The binder covers a stretch of helices and loops on a tRNA (guanine-N(7)-)-methyltransferase from Planctomycetota, a surface where charged side chains lie among aromatic and aliphatic ones. The binder itself is a helical miniprotein of 93 residues. All structures and binding effects described here come from computation, not experiment.

Target sequence: MVQPGKIEREFGVPFPGRVLAPERWTNTALKNLPQDRPLDWQAVFGRRAPVVLELGCGNGRFLIGSALQRPDYDHVGIDALPIVVRYAVKRANERGLKNVRFAVAEALQFLQRLVPPHSVREVHLYHPQPYDDPAEAHRRLVTPRFLALVHRALEPGGLFVVQTDNKEYWRYMQRVIPALFEFQEHEGAWPDAPLGRTRREIIARRRGYRIFRGTGTPRTDHSDEAIEQLLERLPAPAFRTRGKPTGRR

Starting binder, the first working design: MLTEEELEEKIEKVKKILSPKLFKGLYPMMRDEEGVDEIINMAGDDFIELALTTYGMEREETIKKVIDYFGIPEKKAKKMYEDQVVFKRLFEQ

Backbone model:
Amino acid sequence: MVQPGKIEREFGVPFPGRVLAPERWTNTALKNLPQDRPLDWQAVFGRRAPVVLELGCGNGRFLIGSALQRPDYDHVGIDALPIVVRYAVKRANERGLKNVRFAVAEALQFLQRLVPPHSVREVHLYHPQPYDDPAEAHRRLVTPRFLALVHRALEPGGLFVVQTDNKEYWRYMQRVIPALFEFQEHEGAWPDAPLGRTRREIIARRRGYRIFRGTGTPRTDHSDEAIEQLLERLPAPAFRTRGKPTGRR
Amino acid sequence: MLTEEELEEKIEKVKKILSPKLFKGLYPMMRDEEGVDEIINMAGDDFIELALTTYGMEREETIKKVIDYFGIPEKKAKKMYEDQVVFKRLFEQ
Repeated sequence: MVQPGKIEREFGVPFPGRVLAPERWTNTALKNLPQDRPLDWQAVFGRRAPVVLELGCGNGRFLIGSALQRPDYDHVGIDALPIVVRYAVKRANERGLKNVRFAVAEALQFLQRLVPPHSVREVHLYHPQPYDDPAEAHRRLVTPRFLALVHRALEPGGLFVVQTDNKEYWRYMQRVIPALFEFQEHEGAWPDAPLGRTRREIIARRRGYRIFRGTGTPRTDHSDEAIEQLLERLPAPAFRTRGKPTGRR
Repeated sequence: MLTEEELEEKIEKVKKILSPKLFKGLYPMMRDEEGVDEIINMAGDDFIELALTTYGMEREETIKKVIDYFGIPEKKAKKMYEDQVVFKRLFEQ
């Protein structure tokens, strides 16, 4: 008799999907990234489907949940830390998923070198590190260049999703994201995950932190040259921040 | 239900398990006991993979080290080990 799979939990909140029997496990690691050409999504997944990209995938909670809920979408998650990627891979494999891949990569290099232009339906960025130490502020991911790379990655009508619990980073995002995206604040929890899409969101909610959420579609009224001119005028993320933990890798 | 002092003691144990670069990178996840436990589990999984693929360690020795060095409960350490054996066999990587 086959038993139902086990549901895991984080802070009492169910982790998406069930841990299946080993004969159902898959392999979701994306290794051996090309050095001299972008990825080919159809070659990676064995089909043509809309692609969801998460930058900073953490333990995989969001992307695994999305892959389970949207089997007709393909999903790619990256993180700079190999140990984090291996853990997300393990959890996806145990759920028998075939429509998700995780890779070790730096976000800017991945967007620039590996994502084909206008090839991604959704780009998700949850709780990017604010870097409280001013000496490390240059490491903040959200910059005018980053936004241009996200704009380039998204297909027409695609969606950029951003979330943070750092008020200063949110104010910066509100200032710069609208230059390239028709940007709107999203009120309240995401409907698919009322208790939190990510581990960091679950923690932030338990601590009573305000969570800022936004979505944007790429503006189509700018040529590539106009975008480059906008980048020259947009500010760097030079804001100051202190206090609550905001990011996770 | 850990106090701040108890949490910091647990974090100091994790600091001994991780390289300085990795500790710095994972520190934002260490804001509560569940976060620290998740990092310990990730490090334990990584160790088991190395034990199987690189060190050629036997099952009992590997599980004992997972319990003793990482502080992972015996039932969970055994499960983690068996899962890694299955992954290795299925994917030969």

Problem 1. The binder's Lys24, in helix 2, forms a salt bridge with target Glu136 but lies near the like-charged Arg139. Its Leu90, in helix 5, rests on target Trp25. What does K24Y+L90F do?

Solution. The modelled interaction gets much weaker, and the variant has no reliable placement on the target. The cause could be the missing salt bridge, the larger ring at position 90, or both.

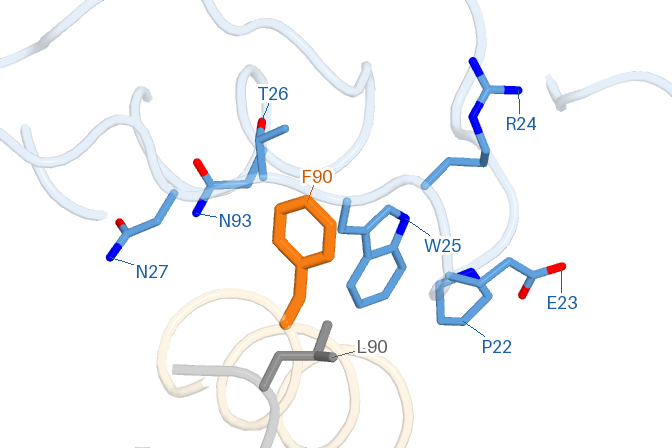
L90F laid onto the working design's pose near target Trp25 and Asn27, with the old side chain gray, the new one orange and target residues blue. Dashes in these pictures mark polar contacts in a single prediction; a bond that most other predictions lack is treated as absent in the text.

Problem 2. What if L90A alone shortens the binder leucine that lies against target Trp25?

Solution. Computed binding drops sharply, leaving no trustworthy bound arrangement. Alanine probably cannot cover the tryptophan ring as leucine does. Leu90 stays.

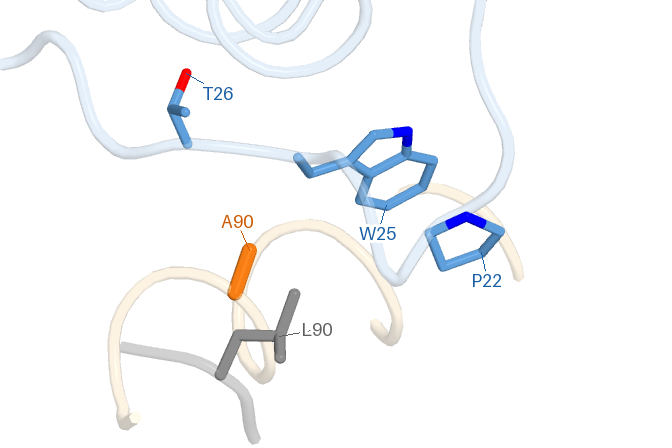
L90A overlaid on the working design's pose, beside target Pro22, Trp25 and Thr26.

Problem 3. The binder's loop residue Arg31 makes a backbone hydrogen bond to target Arg207, and its Asp45, in helix 3, leans on target Lys90. How does the double charge reversal R31E+D45K fare?

Solution. It underperforms badly in silico, and its contacts are too uncertain to read. A lysine facing target Lys90 may be repelled, though this round cannot separate the mutations. The pair is dropped.

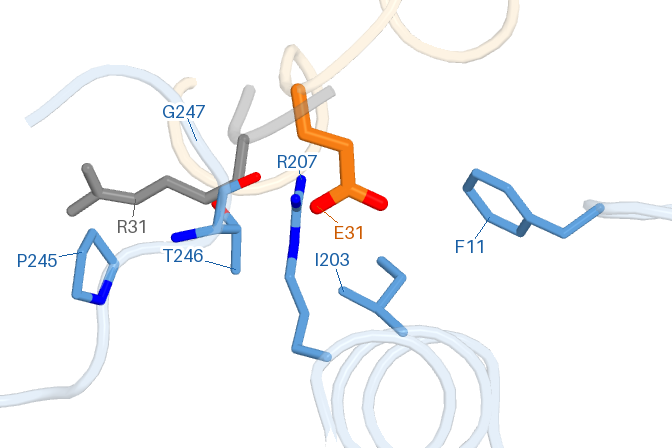
R31E with target Phe11, Ile203 and Arg207 nearby.

Problem 4. In binder helix 2, Leu22 grazes target Leu81 and Ile83, while Leu26 sits against target Leu81. What follows from L22I+L26K?

Solution. The modelled interface deteriorates greatly, with no dependable docking, so both leucines remain. Placing a charge against a hydrophobic patch is a likely cost, but the branched isoleucine may also contribute.

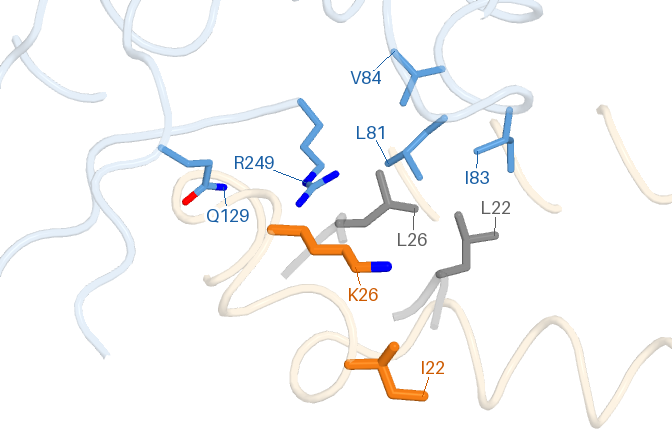
L22I+L26K laid onto the working design's pose, near target Leu81, Ile83 and Val84.

Problem 5. L26Y swaps the binder leucine touching target Leu81 for an aromatic residue. How does the design respond?

Solution. Computed binding goes far down, and the binder cannot be placed with confidence. Together with the previous round, this suggests a site suited to leucine's size and nonpolar character. The mutation is discarded.

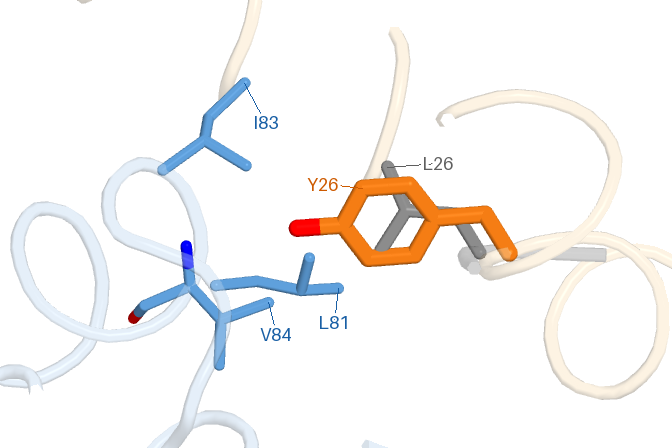
L26Y overlaid on the working design's pose, with target Leu81, Ile83 and Val84.

Problem 6. Binder Met29, in helix 2, only brushes target Arg199. What is the effect of M29D?

Solution. The modelled interaction is essentially unchanged, and the working design keeps methionine. Asp29 hydrogen-bonds to the backbone of target Arg248, while binder Arg31 loses its backbone bond to target Arg207. Gain and loss may cancel.

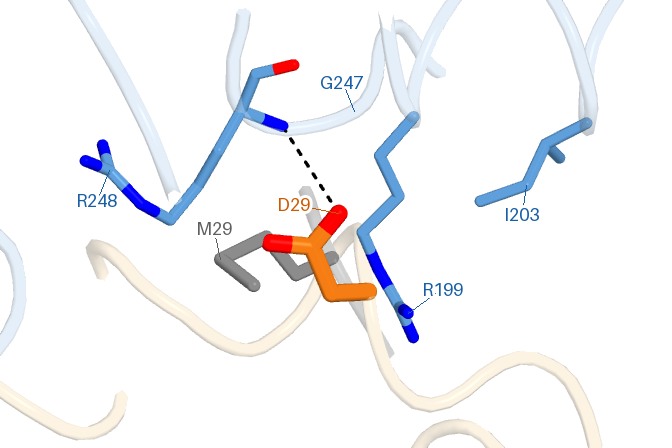
M29D among target Arg199, Ile203, Gly247 and Arg248.

Problem 7. Phe91, in binder helix 5, lies against target Thr26 and Asn27. What happens when F91Y adds a hydroxyl?

Solution. The modelled interaction gets much stronger, and this variant becomes the working design. Tyr91 contacts target Asn27 and Val89 and hydrogen-bonds to Asn93. Elsewhere, binder Met42 reaches target Val84, and binder Asp45 forms a salt bridge with target Lys90. Tyrosine probably suits this partly polar site by combining ring packing with hydrogen bonding.

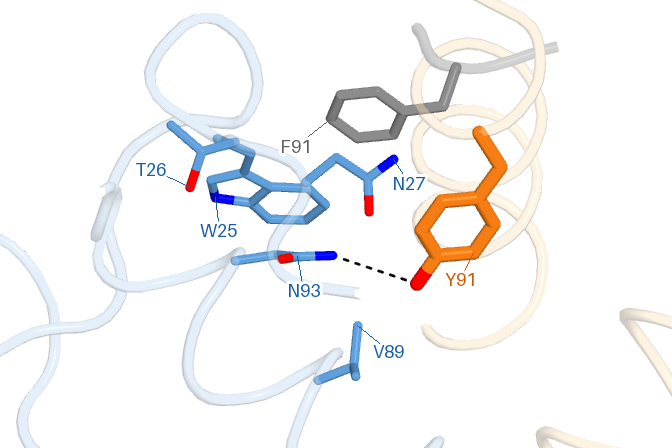
F91Y beside target Thr26, Asn27, Val89 and Asn93.

Problem 8. Binder Arg31 now sits near the positive target residues Arg200 and Arg207, with a backbone hydrogen bond to the latter. Binder Asp45 pairs with target Lys90. What does R31E+D45Q do?

Solution. Computed binding goes up, and both mutations are carried forward. Glu31 keeps the backbone bond, forms salt bridges with both target arginines, and touches target Ile203 and Gly247. Gln45 gives up its salt bridge but stays against target Lys90 and hydrogen-bonds to the backbone of Arg86. Losses elsewhere include the bridge from binder Asp32 to target Arg207.

Turning repulsion into attraction plausibly helps, although neither mutation is tested alone. R31E also appears in round 3, so the different result may reflect the residue at position 45 or the presence of Tyr91.

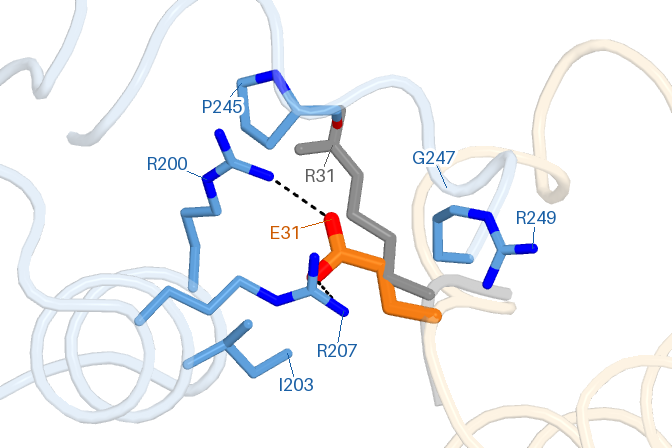
R31E with target Arg200, Ile203, Arg207 and Gly247.

Problem 9. Met42, in binder helix 3, nestles against target Ile83 and Tyr87. How does M42I, another hydrophobic side chain, compare?

Solution. It underperforms by a wide margin in silico and is set aside. Ile42 touches the same residues, and binder Ile11 gains contact with target Arg248, so the contacts do not explain the drop. Methionine's flexible, unbranched shape may fit better.

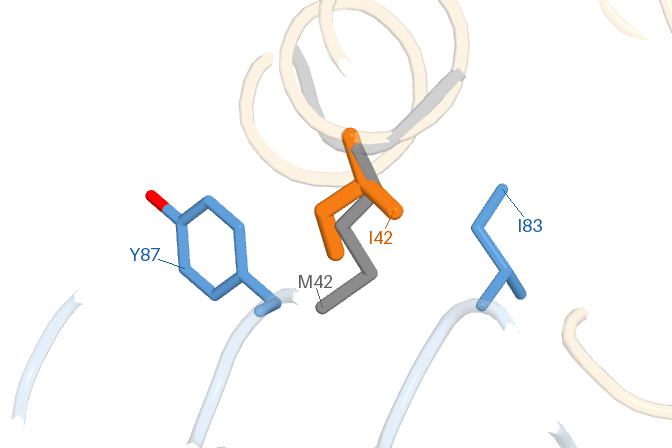
M42I against target Ile83 and Tyr87.

Problem 10. Binder Pro28, in helix 2, skims target Gln129, Thr246 and Gly247. Binder Gly35, in helix 3, is just within reach of target Phe11 and Arg199. What comes of P28L+G35K?

Solution. The modelled interaction becomes far weaker, and no convincing complex emerges. Larger side chains may not fit, or lysine may be repelled by target Arg199. Neither mutation is kept.

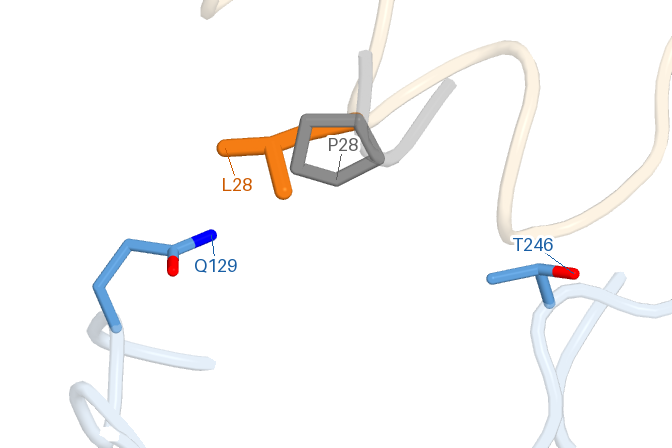
P28L near target Gln129 and Thr246.

Problem 11. Glu49, in binder helix 3, forms a salt bridge with target Arg86. What is the result of E49F?

Solution. The modelled interface improves, and E49F joins the working design. Phe49 lies against target Arg86, perhaps because an aromatic ring pairs well with arginine's flat, charged end. Binder Phe87 also moves onto Arg86, leaving target Trp25 and Asn93, while binder Gln45 loses its hydrogen bond. Binder Glu38 gains a hydrogen bond to target Tyr87, and Met42 regains target Val84, so the benefit may be distributed.

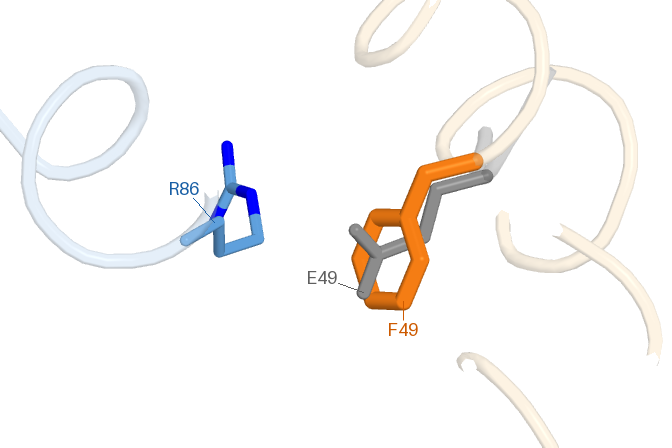
E49F next to target Arg86.

Problem 12. Ala43, also in binder helix 3, makes only glancing contact with target Ile83. How does the larger ring of A43Y fare?

Solution. Computed binding falls steeply, so alanine stays. Tyr43 does pack against Ile83, but the binder shifts: its Leu22 leaves that residue, and its Lys24 loses the bridge to target Glu136. The ring seems to need more room than the site offers.

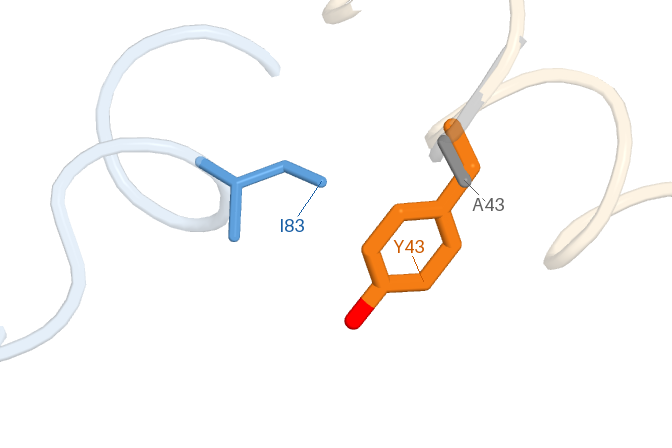
A43Y beside target Ile83.

Problem 13. The binder's loop residue Met30 lightly touches target Arg248. What does M30Q change?

Solution. The variant underperforms in silico and is not retained. Gln30 finds no lasting partner on the target. Binder Leu22 moves from target Ile83 to Leu81, binder Tyr27 gains target Gln129 and Pro130, and binder Met29 loses a backbone hydrogen bond to target Arg199. Methionine may help indirectly by positioning this segment.

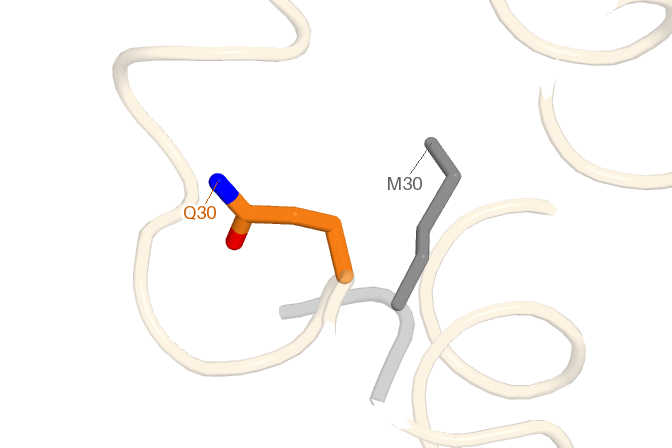
M30Q, with no target residue close enough to be drawn.

Problem 14. Binder Lys24 bridges to target Glu136 near Arg139, and binder Met30 grazes target Arg248. What happens with K24Y+M30Y?

Solution. The modelled interface deteriorates, and the working design stands. Tyr24 has no stable target contact. Tyr30 settles on target Arg199 as binder Met29 leaves it, and binder Glu31 and Glu34 lose their packing with target Ile203 and Glu10, respectively. Either the missing salt bridge or a disturbed loop could be responsible.

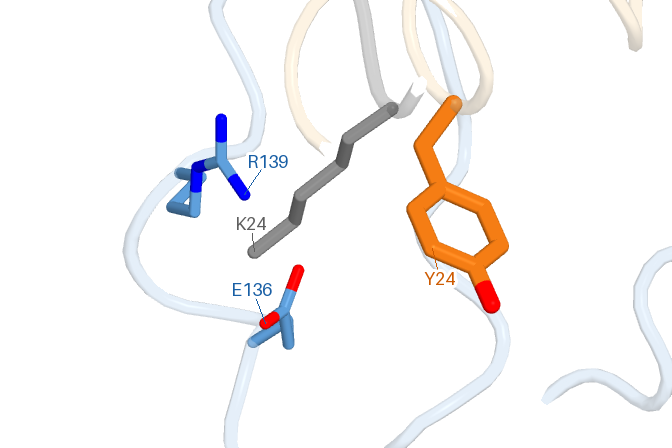
K24Y with target Glu136 and Arg139.

Problem 15. Binder Met42 contacts target Ile83, Val84 and Tyr87. Binder Leu90 rests on target Trp25 and makes a backbone hydrogen bond to Asn27. How does M42Y+L90Q perform?

Solution. Computed binding goes down a long way, and the pair is rejected. Gln90 preserves leucine's contacts, while Tyr42 keeps Ile83 and Tyr87 but loses Val84. Binder Met30 gains a backbone bond to target Arg248, but the binder's Asp32, Glu34 and Glu38 give up interactions with target Phe11, Glu10 and Tyr87, respectively. A rigid ring at 42 or a polar group at 90 may fit poorly.

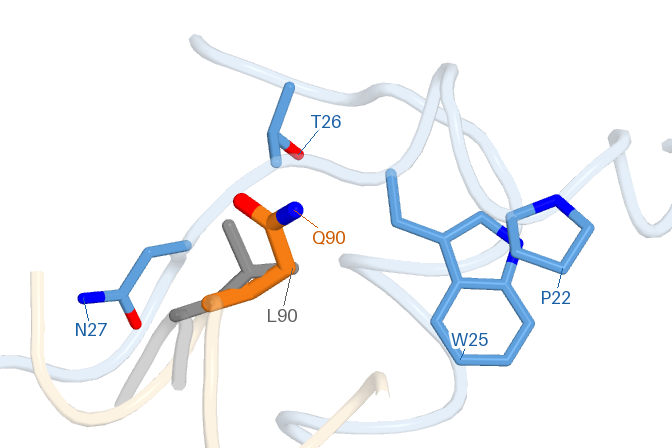
L90Q near target Pro22, Trp25, Thr26 and Asn27.

The best design overall is that of round 11, carrying R31E+D45Q+E49F+Y91 in place of the starting residues, the last through F91Y. It far outperforms the start in silico, and its interface is predicted with confidence.

Final sequence: MLTEEELEEKIEKVKKILSPKLFKGLYPMMEDEEGVDEIINMAGQDFIFLALTTYGMEREETIKKVIDYFGIPEKKAKKMYEDQVVFKRLYEQ

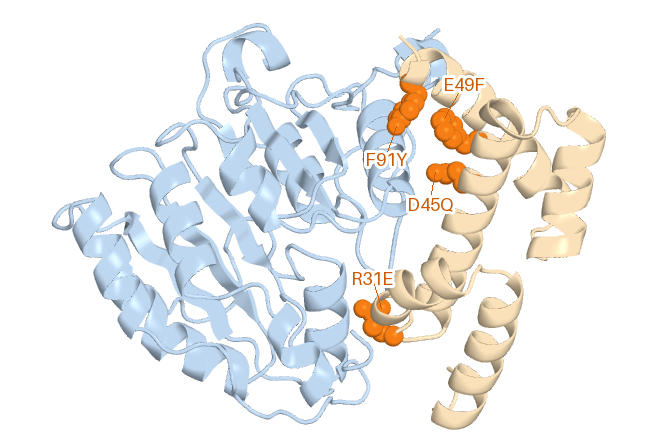
The whole final complex, with the target pale blue, the binder pale orange and the side chains that differ from the start as orange spheres.

The predictions favor a binder with closely fitted hydrophobic side chains over target Leu81, Ile83, Val84 and Tyr87: leucine at binder position 26, methionine at 42 and a small residue at 43. They also favor leucine at 90 against target Trp25, phenylalanine at 49 against target Arg86, and tyrosine at 91. In the final model that tyrosine lies against target Ala29, Lys31 and Arg86, so its exact partners are less certain than its computed benefit.

Around this packing, the favored design largely complements the target's charges. Binder Glu31, Glu38 and Asp46 face target arginines, with Glu31 pairing with Arg199 in the final model, and binder Lys24 meets target Glu136. Glutamate at 31 is favored in combination with neutral glutamine at 45. The predictions argue against extra bulk at binder positions 26 and 43, branching at 42, shortening Leu90 and replacing Met30. Less firmly, since the evidence comes from paired mutations, they discourage new lysines facing the target's hydrophobic patch or its positive side chains.